The target was a bacterial DNA-binding protein of the HU family. Its site spanned the helices near the N-terminus, the strands that follow them and a short C-terminal helix, and it mixed nonpolar side chains with lysines and arginines.

Target sequence: MNKKELIDAIADKSDLTKAQAEKALASFIETVSVTLKKGDSVELVGFGKFEVKQRAARDGRNPQTGETIKIKASKVPAFKAGKGLKDTVNG

The starting binder, 63 residues forming an N-terminal loop and two helices: GEEEEYDDETKKDLRESIKELDEAISLIKKLIKKASGKTKNFYEIIAILFEAFKLHLEAMLAS

All structures and binding outcomes were computed rather than measured. Each variant was made from and compared with the parent sequence, meaning the best design up to that point.

## Variant 1: E2F, I28T, K34R

The predicted outcome for E2F, I28T and K34R together was a gain in binding. In binder helix 1, Arg34 lay against target Val89 and hydrogen-bonded to its backbone, where lysine had found no lasting partner. Thr28 only grazed target Phe47 and Leu85, against which isoleucine had packed, and loop position 2 had no steady contact before or after. Arginine's longer reach was a plausible contributor, but no swap was isolated. All three were carried forward.

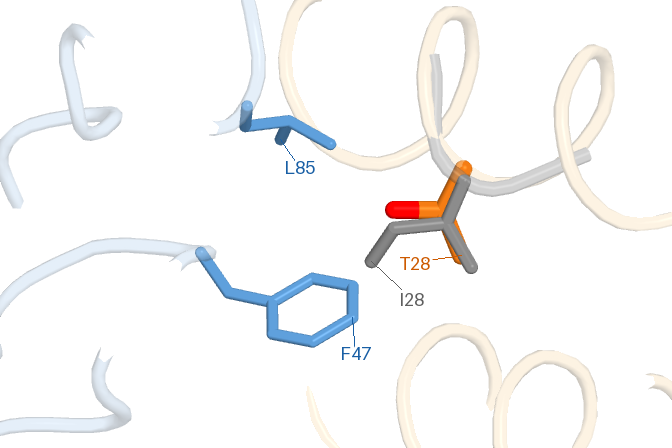
I28T beside target Phe47 and Leu85, with the old side chain gray, the new one orange and target residues blue. Here and below, any dashes link polar atoms that lie close in one sampled model; the text counts only contacts that most of the models share.

## Variant 2: D7E, L14H

With D7E and L14H, the complex was predicted to form less readily. Binder Leu14 had rested on target Val76, whereas the more polar histidine merely brushed Val76 and Pro77. In the binder's loop, Glu7 lost aspartate's faint contact with target Ile71. Either swap could have been responsible, and neither was kept.

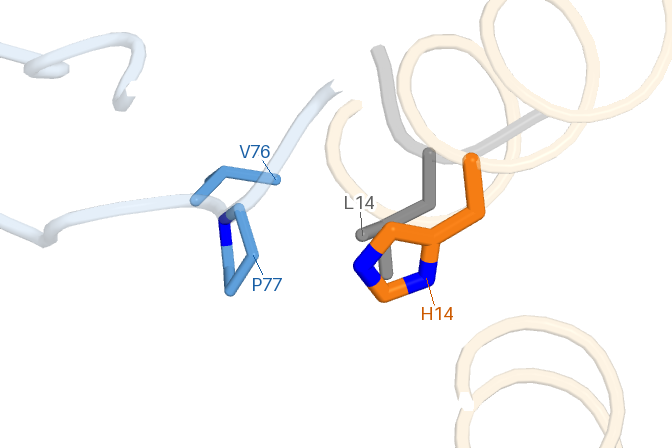
L14H near target Val76 and Pro77.

## Variant 3: L31A

Introduced into the parent sequence, L31A loosened predicted binding. Binder Leu31 had packed against target Val89, but alanine scarcely reached it or Thr88, and binder Arg34 also lost its packing on Val89. A methyl group was probably too small to cover this nonpolar end of the target's last helix. Leucine stayed.

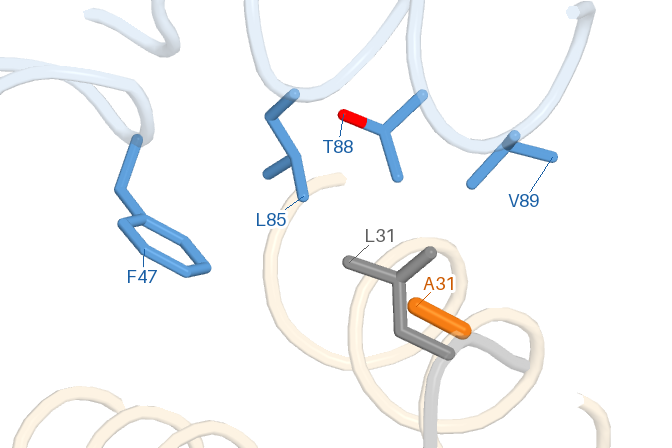
L31A with target Phe47, Leu85, Thr88 and Val89.

## Variant 4: F53T, H56Q

For F53T with H56Q, modelled affinity fell. In binder helix 2, Phe53 had spanned target Val32, Phe50 and Phe79, of which threonine retained only Phe50. Binder Gln56 skimmed target Ile29, where histidine had sat closely. Removing a large ring from a hydrophobic cluster seemed a likely cost, although the swaps were not separated. Both were dropped.

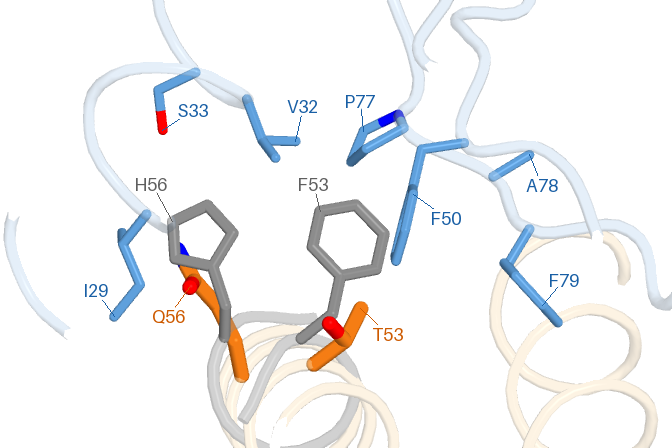
F53T and H56Q among target residues including Ile29, Val32, Phe50 and Phe79.

## Variant 5: I48L

Against the parent sequence, I48L was predicted to be the stronger binder. Binder Ile48 had contacted Leu6, Ala9 and Ile10 in the target's first helix. Leucine kept these and added target Met1 and Lys13, while binder Asn41 gained a hydrogen bond to the Lys13 backbone. Moving the branch point outward apparently fitted the same nonpolar volume better to this surface. The swap was retained.

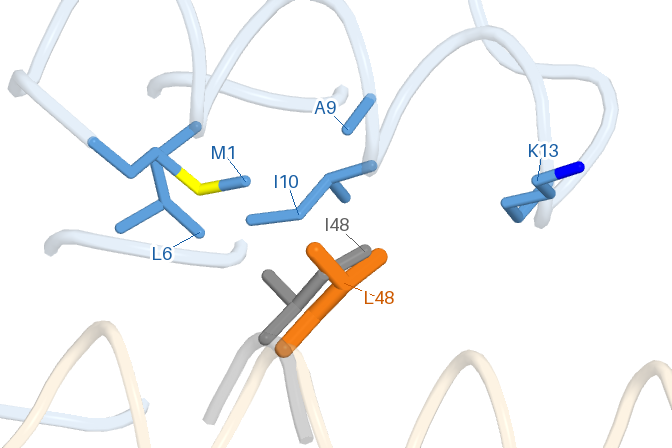
I48L with target Met1, Leu6, Ala9, Ile10 and Lys13.

## Variant 6: E23D

The computed outcome for E23D was a loss. Glu23, in binder helix 1, had just reached target Lys86, whereas aspartate made no steady contact. Binder Glu20 also stopped packing against target Lys80. The shorter side chain may have held its negative charge too far from Lys86. Glutamate remained.

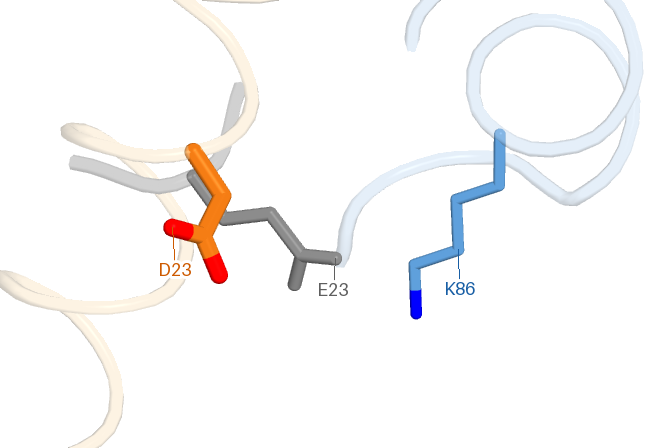
E23D and target Lys86.

## Variant 7: F42M, Y43H

After F42M and Y43H, the complex was expected to form about as readily as before. Both original binder rings had leaned on target Phe47. His43 still did, but Met42 did not. Binder Thr28 and Leu31 gained packing on Phe47, perhaps compensating. The parent sequence was unchanged.

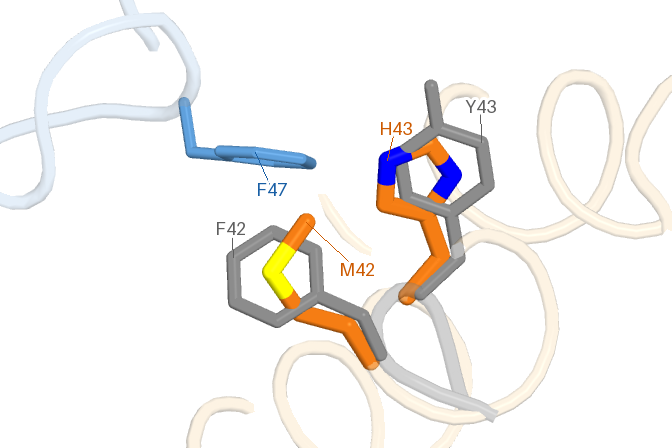
F42M and Y43H around target Phe47.

## Variant 8: T10G

Built into the parent sequence, T10G tightened predicted binding. The local contacts did not explain this, since binder Thr10 had packed against target Val76 and glycine hardly met it. Farther away, however, binder Phe2 settled onto target Ser33, Leu36 and Lys37. A small, flexible residue early in helix 1 may have let the preceding loop reposition. Gly10 was carried forward.

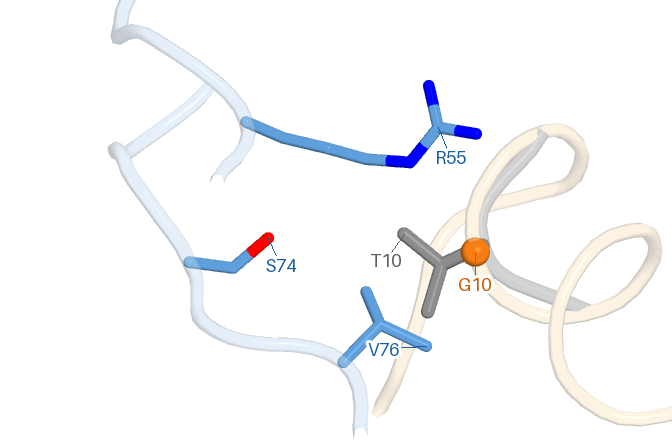
T10G near target Arg55, Ser74 and Val76.

## Variant 9: L21F

For L21F, predicted affinity fell sharply. Binder Leu21 had contacted target Phe79, and the new ring also reached target Phe50 and Ala78. Yet binder Asp13 lost its salt bridge to target Lys53, and binder Leu14 left target Pro77. Despite new hydrogen bonds elsewhere, the extra bulk may have shifted helix 1 into a poorer fit along the strands. The swap was discarded.

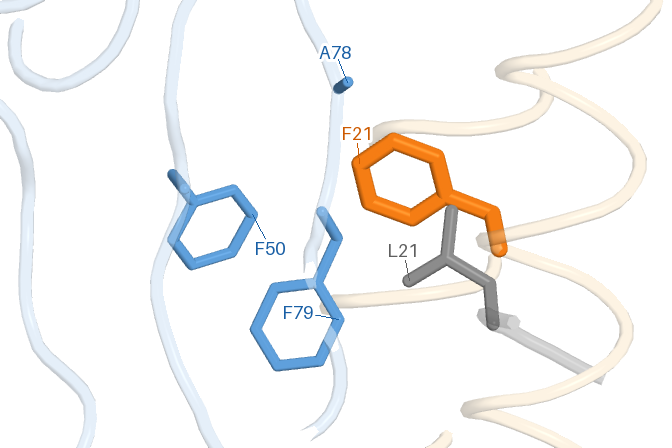
L21F with target Phe50, Ala78 and Phe79.

## Variant 10: G1S

G1S was predicted to bind about as well as the parent sequence. The backbone of binder Gly1 had hydrogen-bonded to target Lys37, which serine only brushed. A bond at a presumably mobile chain end seemed to be worth little. Glycine stayed.

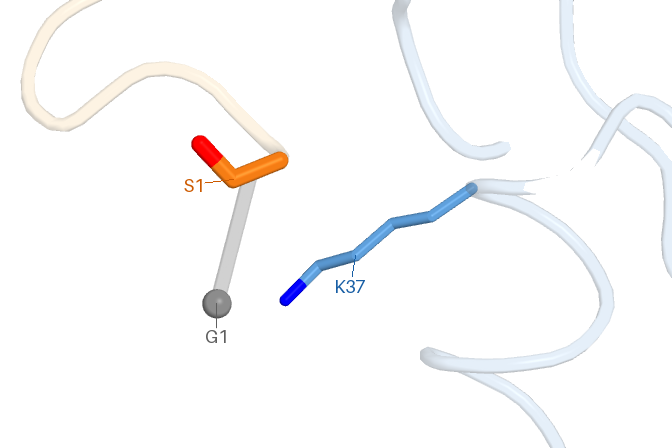
G1S near target Lys37, with the old binder laid onto the new pose.

## Variant 11: F42Y

The modelled outcome for F42Y was a wash. Either ring at binder position 42 rested on target Phe47, and the added hydroxyl found no steady target partner. Binder Leu31 gained contact with Phe47, while binder Arg34 lost a hydrogen bond to the backbone of target Thr88. The swap was not adopted.

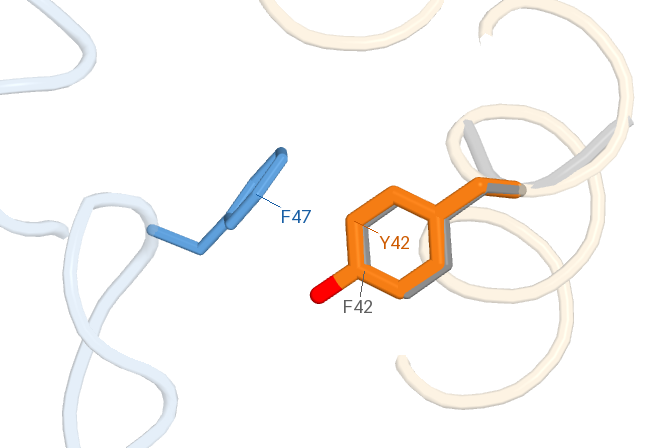
F42Y beside target Phe47.

## Variant 12: L55V

With L55V, the complex was expected to form less readily. Binder Leu55 had covered target Asn2 and Leu6, whereas valine only grazed target Met1. The hydrogen bond from binder Asn41 to the target's Lys13 backbone also disappeared. Valine, shorter and less suited to helices, probably lacked the necessary reach. Leucine was kept.

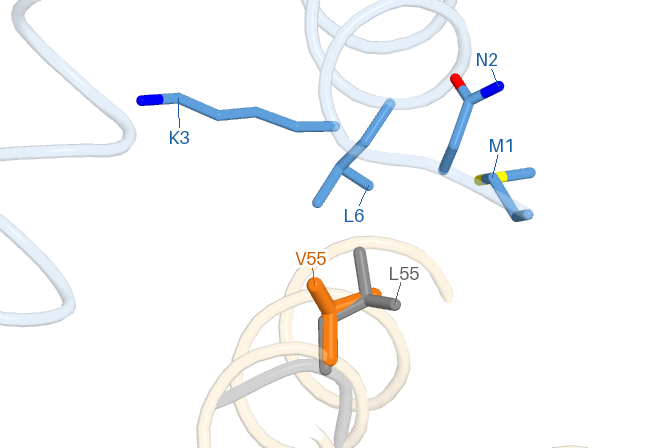
L55V with target Met1, Asn2, Lys3 and Leu6.

## Variant 13: L21M, F50N

Introduced together, L21M and F50N greatly loosened predicted binding. Binder Met21 preserved leucine's contact with target Phe79. The binder's Phe50 had nestled among target Leu44, Phe47, Phe50 and Phe79, but asparagine held only Phe47. A small polar amide in that oily pocket was the likelier cause, though methionine's share remained unknown. Neither swap was kept.

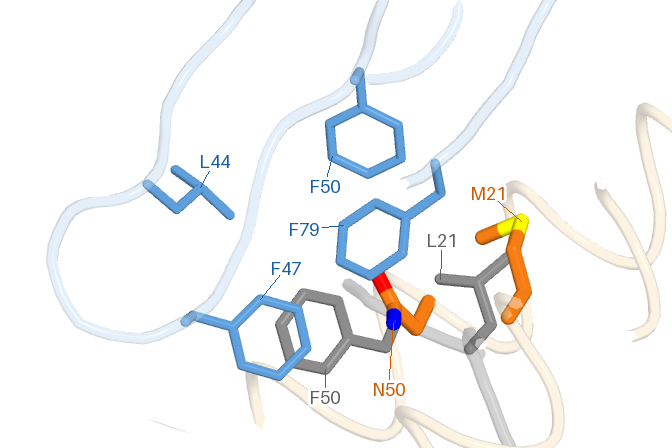
L21M and F50N among target Leu44, Phe47, Phe50 and Phe79.

## Variant 14: F2H, T28I, L55M

With F2H, T28I and L55M, computed affinity dropped steeply. Binder Phe2 had bridged target Ser33, Leu36 and Lys37 on a helix and Lys75 and Pro77 on a strand, whereas histidine made no lasting contact. Binder Ile28 regained packing on target Phe47 and Leu85, and binder Met55 kept target Asn2 while trading Leu6 for Lys3. Loss of the loop's hydrophobic anchor was a plausible but unisolated cause. All three swaps were rejected.

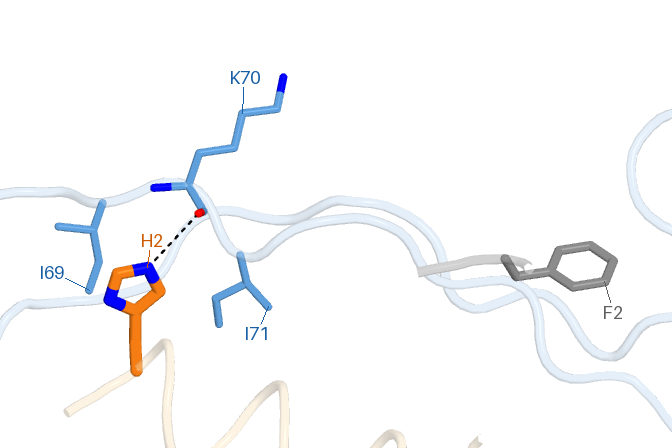
F2H with target Ile69, Lys70 and Ile71, the old binder superimposed on the new pose.

## Variant 15: D7E

Compared with the parent sequence, D7E alone was predicted to be a far weaker binder. Locally, binder position 7 lost only a glancing contact with target Ile71, but binder Phe2 also came away from target Ser33, Leu36 and Lys37. Aspartate may have supported a loop shape that glutamate did not. That would fit the smaller loss in variant 2, made before Phe2 had docked, although L14H complicated the comparison. Asp7 remained.

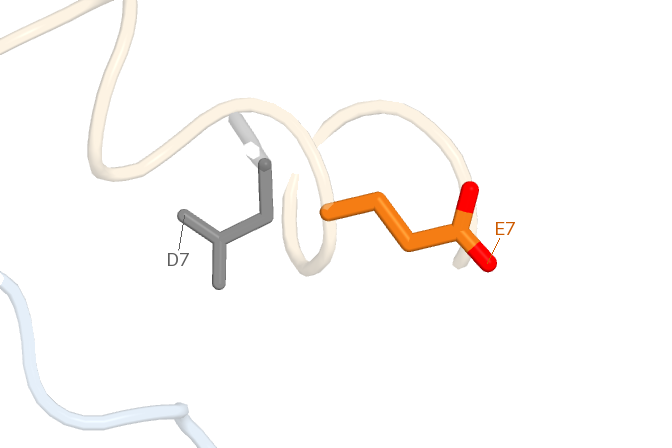
D7E with the old binder laid onto the new pose and no target residue close enough to draw.

## Variant 16: H56Y, E58Q

The predicted outcome for H56Y with E58Q was a gain. Binder Tyr56 kept histidine's packing on target Ile29 and made a hydrogen bond to target Ser33 that the parent sequence lacked. Binder Phe53 also reached target Leu36. Binder position 58 had no steady contact in either form, so tyrosine seemed the likelier contributor, though removing a negative charge could have mattered. Both swaps were kept.

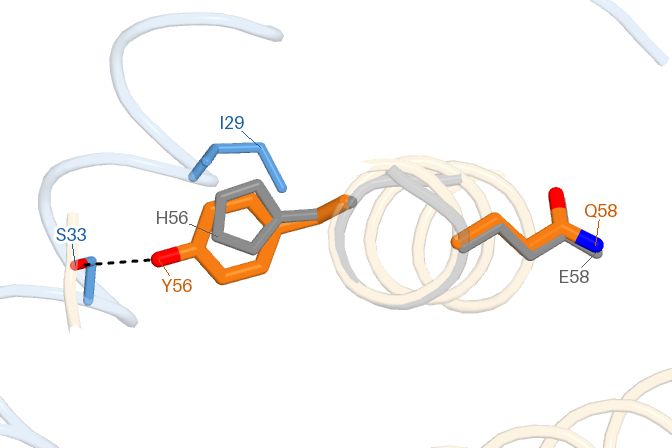
H56Y and E58Q, with target Ile29 and Ser33.

## The resulting design

Variant 16 was the best overall, with far better predicted binding than the starting design. It carried E2F, T10G, I28T, K34R, I48L, H56Y and E58Q.

Final sequence: GFEEEYDDEGKKDLRESIKELDEAISLTKKLIKRASGKTKNFYEIIALLFEAFKLYLQAMLAS

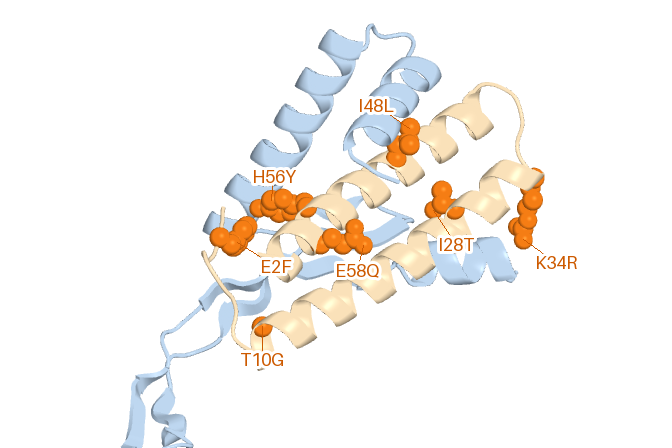
The whole final complex, with the target pale blue, the binder pale orange and side chains that differ from the start as orange spheres.

## What the target wanted from a binder

The predictions favored a hydrophobic center on binder helix 2, with phenylalanines at 50 and 53 facing the target's aromatic cluster and leucines at 48 and 55 along its first helix. Tyrosine at 56 offered both packing and a hydrogen bond. On binder helix 1, they favored leucines at 14, 21 and 31, with Arg34 beside target Val89. Around these, the binder's acidic Glu9, Asp13, Glu16, Glu20 and Glu23 formed salt bridges with target Lys53, Arg55, Lys80 and Lys86. The binder's loop did best with Phe2 docked, apparently helped by Asp7 and Gly10.

Binder positions 1, 42 and 43 tolerated the swaps tried. The predictions disfavored shorter side chains at 23, 31 and 55, a bulky ring at 21 and a longer acid at 7, as well as combinations that put polar residues at 2, 14, 50 or 53.